Side-chain changes in a minibinder against a Flavobacteriaceae orphan protein

The target was an orphan protein from Flavobacteriaceae, possibly a single domain of it: MKKYISLLSLIAIFFVGMQQTQAQNARATASDVPEVKAKQQTYELHQLVTLSGEQQSATFKVFVDQNQNLNGLAGNDDIASVQEAKMFLQEKTLAKLKEILTEKQMQAYLKDLEASKK

The starting design was a 63-residue minibinder: SPLFPWSPRQQRKFRRWLRRQPPELRRLIERAANSSSPRHHNIARTLITAFFMMDEGFSPDDD

Predicted starting complex, target first:
Amino acid sequence: MKKYISLLSLIAIFFVGMQQTQAQNARATASDVPEVKAKQQTYELHQLVTLSGEQQSATFKVFVDQNQNLNGLAGNDDIASVQEAKMFLQEKTLAKLKEILTEKQMQAYLKDLEASKK
Amino acid sequence: SPLFPWSPRQQRKFRRWLRRQPPELRRLIERAANSSSPRHHNIARTLITAFFMMDEGFSPDDD
Repeated sequence: MKKYISLLSLIAIFFVGMQQTQAQNARATASDVPEVKAKQQTYELHQLVTLSGEQQSATFKVFVDQNQNLNGLAGNDDIASVQEAKMFLQEKTLAKLKEILTEKQMQAYLKDLEASKK
Repeated sequence: SPLFPWSPRQQRKFRRWLRRQPPELRRLIERAANSSSPRHHNIARTLITAFFMMDEGFSPDDD
């Protein structure tokens, strides 16, 4: 329970930053295809924390699932509910990455997400 | 009217799973599923897919 509360706080901070900038669109403009976007996201994480081959494969699947689920929210005009759903989906992604990454890798990733807030 | 064409067994499995979820997530799913706007139902479908069907290994085709 405590780790989910901590992850929710970090997710909320990142969502607020993402809503305030168009730079997130530029970072996410590679493709609507979940797998293509996930390849870029996995490559970027690898550059940041140096993933093993096993970690790359597992992380890729996590990003594909995240991107598929985020696409399911597209075009919805209930903005508050979409934002809340995105928070839960991001919490799921971070929880799954925590099971794949080492503690050091995970902390470096979280620090980078916080630093990317604008 | 249902979000998914589930059998009664699948619906019972889902209700059991939903009871175990954090109240905030359960409330969001229920609110989105009961919306008068069919467009808003896609929020519930997305969350159920992500947190129930993909995580539990449950397929809508399973019986």

All structures and binding outcomes described here were computed, and none was measured.

The first mutant, L25F, enlarged a leucine in binder helix 2 that rested against target F88. It ranked far lower than the start and was set aside. No reliable binding pose emerged, so the contacts offered no explanation for the cost of phenylalanine in this sequence.

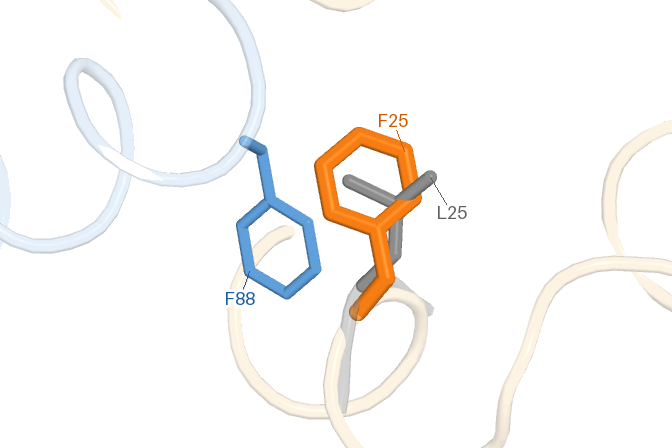
L25F beside target F88, with the old side chain in gray, the new in orange and the target in blue. Dashes in these pictures mark polar contacts in a single prediction; some don't hold up in repeat predictions, and the text doesn't count them.

A32L replaced a helix 2 alanine that had no steady contact with the target. Computed binding went up sharply, and the change was kept. The leucine only grazed target S81, but contacts moved elsewhere. Binder E24 met target F88, binder H40 hydrogen-bonded to target D78, and binder T46 reached target G72. Meanwhile binder L28 left target S81 and A85, and binder R31 lost its hydrogen bond to that serine. The gain may therefore have come from a resettling of the interface more than from the leucine's own contact.

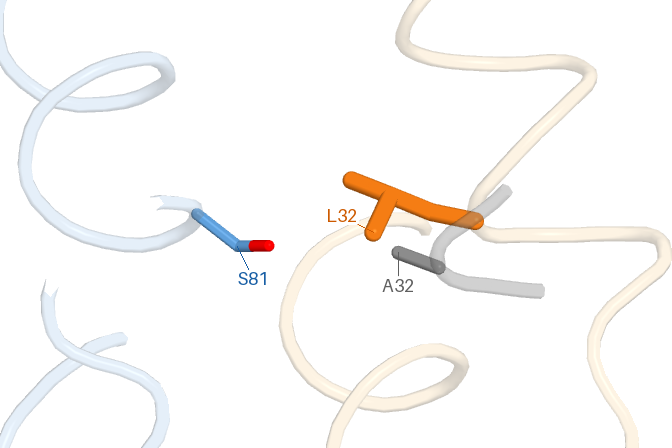
A32L beside target S81.

L28R+D55G altered a helix 2 leucine lying against target E84 and F88, and a helix 3 aspartate salt-bridged to target K92 and K96. The pair was strongly disfavored by the calculation relative to the A32L design, and gave no dependable pose. Glycine cannot form those bridges and tends to loosen helices, while arginine puts a charge beside an aromatic ring, so either could have been responsible.

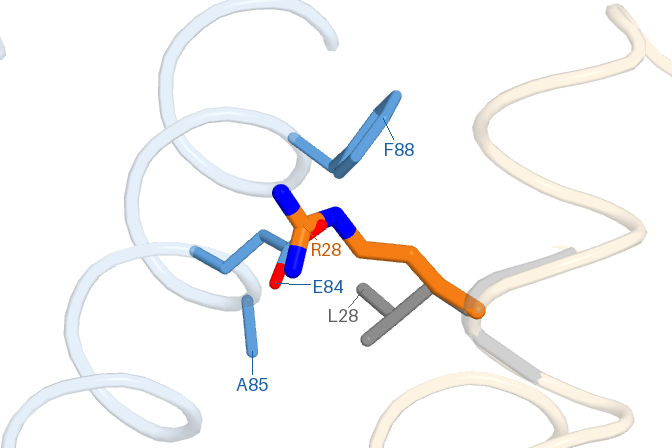
L28R with target E84, A85 and F88.

In binder helix 3, F51W enlarged a ring that sat against target F88, L89 and K92. The modelled interface deteriorated greatly. Tryptophan retained target F88 and K92, reached E91 and hydrogen-bonded to the F88 backbone, but lost L89. The added contacts apparently did not compensate for a poorer fit to this hydrophobic patch.

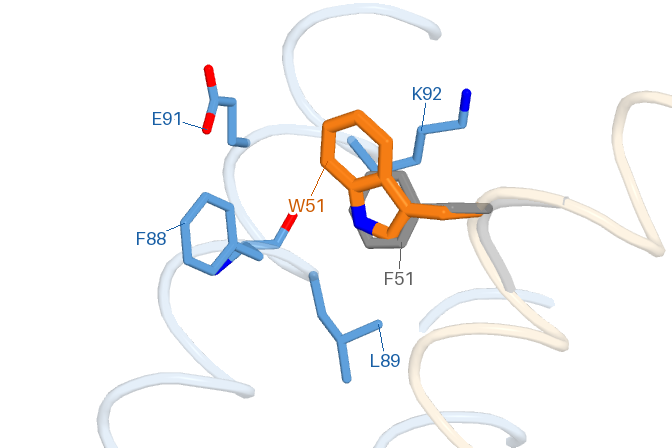
F51W among target F88, L89, E91 and K92.

L47F put an aromatic ring in place of a helix 3 leucine touching target A85. It was predicted to destabilize the complex severely, and the binder could not be placed with confidence. The space facing that alanine may have been unable to accommodate a broad, rigid ring.

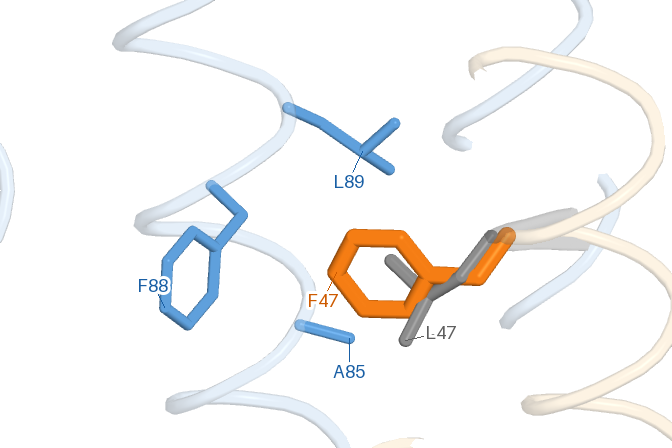
L47F with target A85, F88 and L89.

L32R exchanged the binder leucine that brushed target S81 for arginine. Computed binding went down steeply, and L32 stayed. With no trustworthy pose the cause was uncertain, but the position seemed to prefer moderate hydrophobic bulk to a long, charged side chain.

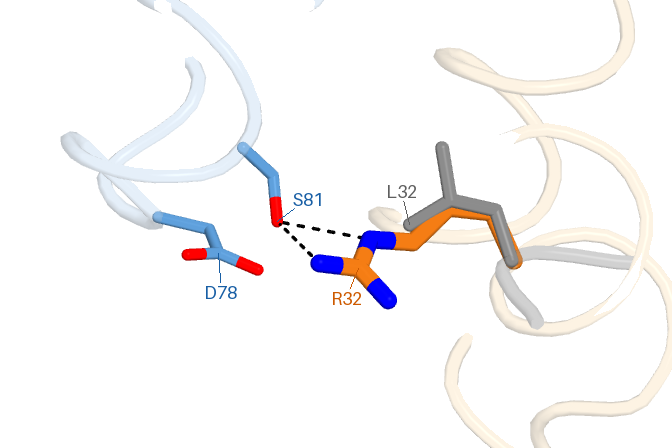
L32R near target D78 and S81.

E24Y+R39Y introduced two tyrosines. Binder E24, in helix 2, had leaned on target F88, while R39, in helix 3, had made a backbone hydrogen bond with target N76 and a salt bridge with target D77. The mutant ranked far below the best design so far and had no well-defined pose. Either ring might have fitted poorly, but their effects could not be separated.

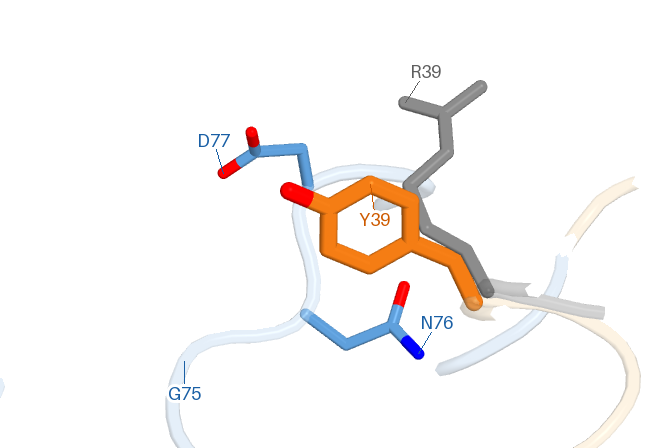
R39Y beside target G75, N76 and D77.

M54K replaced a helix 3 methionine that lay against target D65. The modelled interface improved, and the change was carried forward with A32L. The lysine formed a salt bridge with target D65 and a hydrogen bond with target N69. Its charged tip probably suited this acidic, polar patch better than the largely nonpolar methionine.

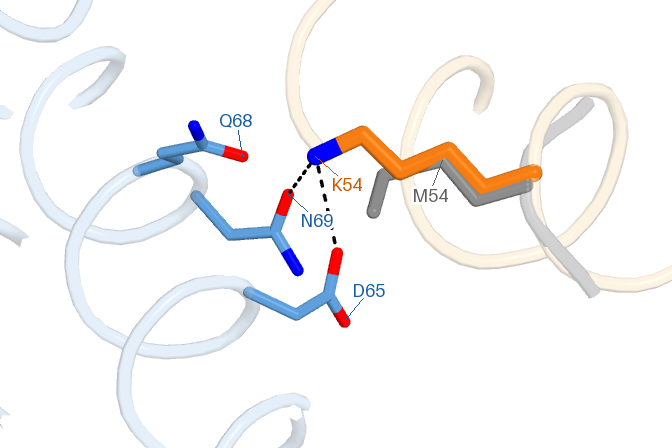
M54K with target D65, Q68 and N69.

E24I+R31Q removed two charges from helix 2, where the glutamate had touched target F88 and the arginine had paired with target E84. The calculation strongly disfavored the combination and returned no reliable pose. Loss of the salt bridge was a plausible cause, although isoleucine, branched close to the backbone, could also have contributed.

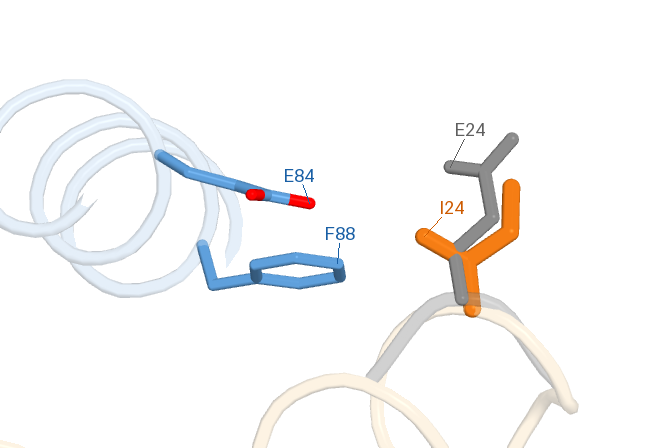
E24I near target E84 and F88.

L47P placed proline in helix 3, at a leucine that now contacted target A85 and L89. This mutant ranked far lower, and its placement on the target was uncertain. Proline lacks the backbone hydrogen needed for helical bonding, so it probably distorted the helix as well as removing the leucine's contacts.

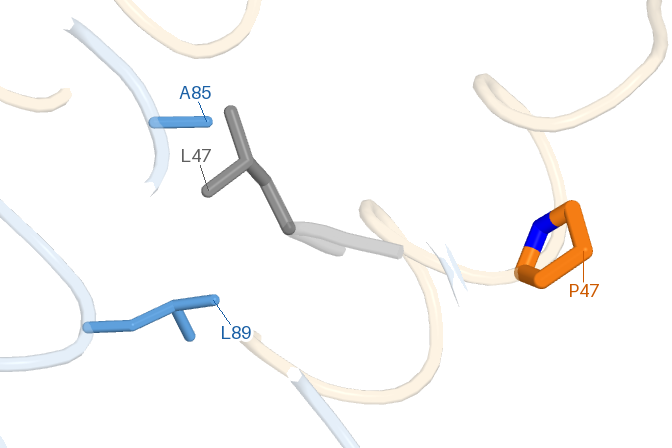
L47P with target A85 and L89.

L28T substituted a smaller, polar residue for the binder leucine against target E84 and F88. Computed binding was essentially unchanged, and the leucine was retained. The pose shifted, with threonine touching both target residues and hydrogen-bonding to E84. That bond may have offset the reduced hydrophobic surface.

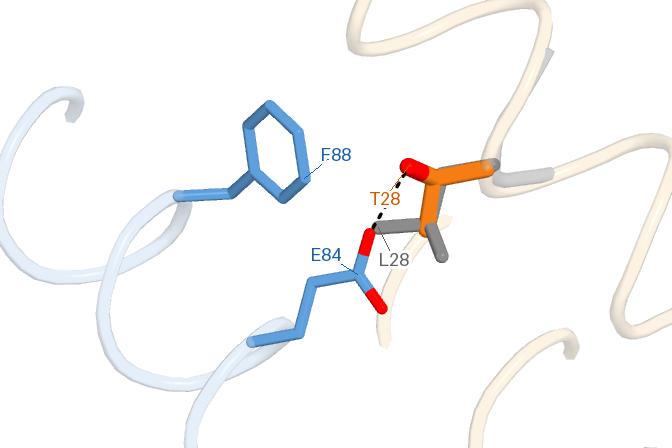
L28T beside target E84 and F88.

L28K+R39I changed the same leucine, along with the binder arginine that engaged target loop residues N76 and D77. The modelled interface deteriorated markedly. Lysine kept the leucine's partners, adding a salt bridge to target E84 and a hydrogen bond to target S81. Isoleucine merely rested on target N76, without the backbone hydrogen bond or the salt bridge. The losses at the loop may have outweighed the gains, though neither change was tested alone.

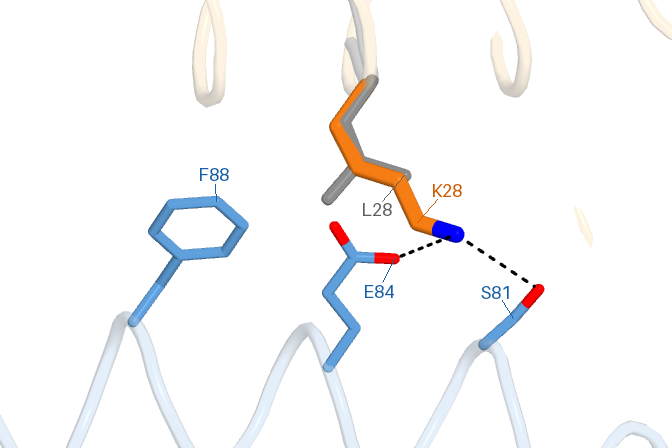
L28K with target S81, E84 and F88.

F51W+D55Y altered two helix 3 residues, the phenylalanine then touching target F88 and K92 and the aspartate paired with target K92 and K96. Together they were predicted to destabilize the complex greatly. Tryptophan again bonded to the target F88 backbone, while tyrosine lay against both lysines without balancing their charge. Binder R39, H40 and K54 gained contacts, but binder E24 and T46 parted from target F88 and G72, respectively. Tryptophan had already been costly alone, so the share due to the lost salt bridges was unclear.

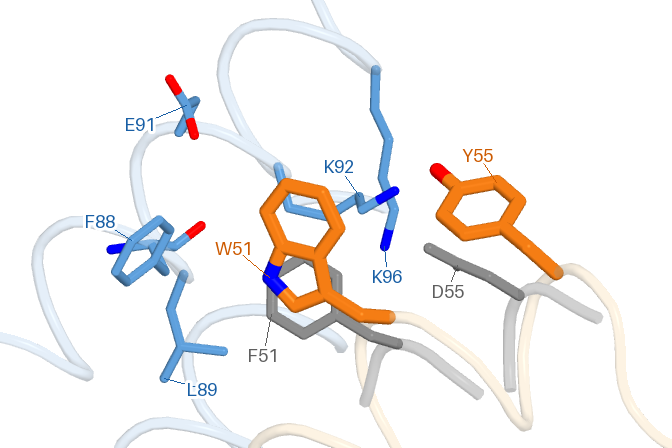
F51W+D55Y with target F88, L89, E91, K92 and K96.

L47A trimmed the binder leucine facing target A85 and L89 to a methyl group. Computed binding fell a long way, and no convincing pose was found. Alanine favors helices, so lost hydrophobic packing was the likelier cause. Taken with the phenylalanine and proline mutants, this suggested a site closely matched to the size and shape of leucine.

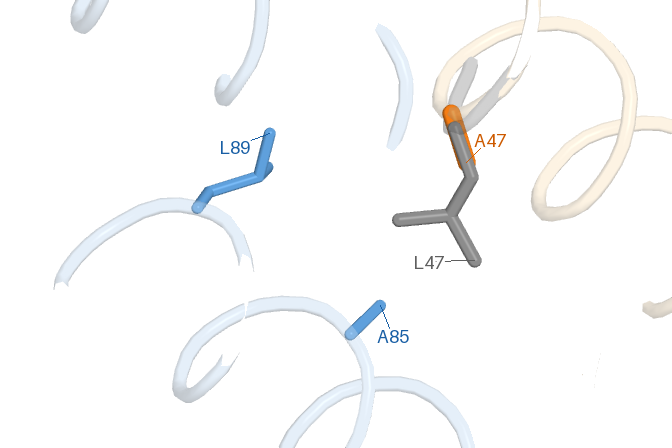
L47A beside target A85 and L89.

F51N exchanged the binder ring on target F88 and K92 for a small amide. It was heavily disfavored by the calculation. Asparagine reached only target K92, which suggested that covering the neighboring hydrophobic surface was an important role of the phenylalanine.

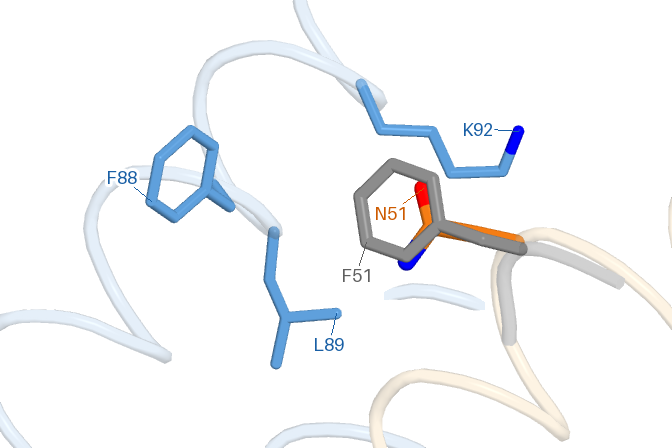
F51N with target F88, L89 and K92.

L25F+R39Q changed the helix 2 leucine on target F88 and the helix 3 arginine bonded to target N76 and D77. The mutant ranked higher than the best design so far, and both changes were kept. Phenylalanine maintained the contact with target F88. Glutamine gave up the salt bridge but nestled against target N76 and preserved the backbone hydrogen bond, while binder H40 gained packing against target D78. Since L25F alone had ranked far lower in the starting design, its effect probably depended on the surrounding sequence, and neither change could be credited separately.

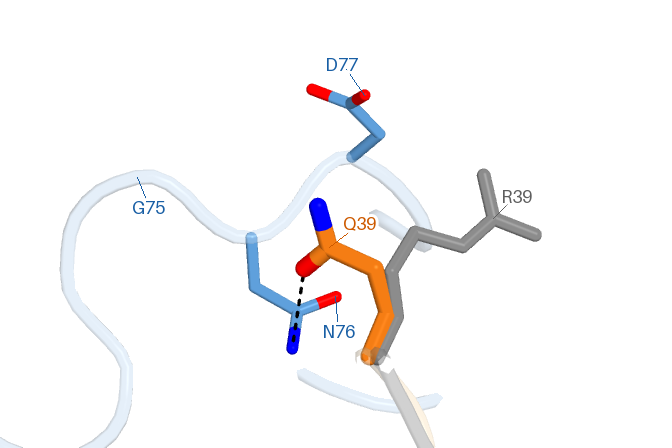
R39Q beside target G75, N76 and D77.

F51D put a negative charge in place of the binder ring, which now contacted target F88, L89 and K92. The modelled interface deteriorated severely, and phenylalanine was retained. Aspartate formed a salt bridge with target K92 but lost both hydrophobic partners, a loss that one charge pair apparently could not repay.

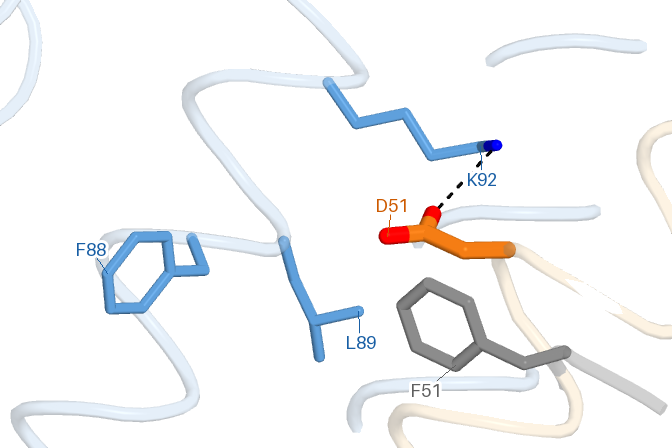
F51D with target F88, L89 and K92.

The best design overall carried L25F+A32L+R39Q+M54K, ranked far higher than the start and had a confidently predicted interface. Its sequence was: SPLFPWSPRQQRKFRRWLRRQPPEFRRLIERLANSSSPQHHNIARTLITAFFMKDEGFSPDDD

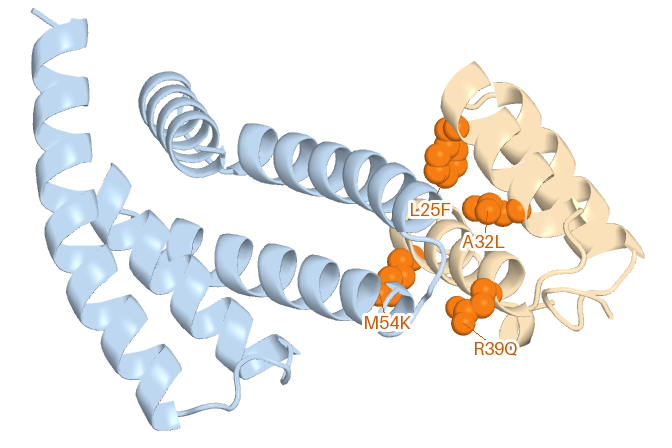
The whole final complex, with the target in pale blue, the binder in pale orange and side chains differing from the start as orange spheres.

The predictions favored a binder that covered target A85, F88 and L89 with closely fitting hydrophobic side chains. Binder L47 and F51 were central, as larger and smaller replacements alike ranked far lower. Binder F25 and L28 also met target F88, with threonine tolerated at 28 and phenylalanine at 25 favored only in combination. Leucine was preferred at binder position 32 despite little direct contact. Binder H40, I43, T46 and A50 lined the target between N69 and S81, but were never varied.

Around this center, the favored design matched charges, pairing binder K54 with target D65, binder R31 with target E84, and binder D55 with target K92 and K96, although only K54 was tested in isolation. At binder position 39, glutamine with a backbone hydrogen bond to target N76 sufficed without a charge. The calculations argued against proline at binder position 47, arginine at 32, and giving up the hydrophobic fit of F51 for an extra hydrogen bond or salt bridge.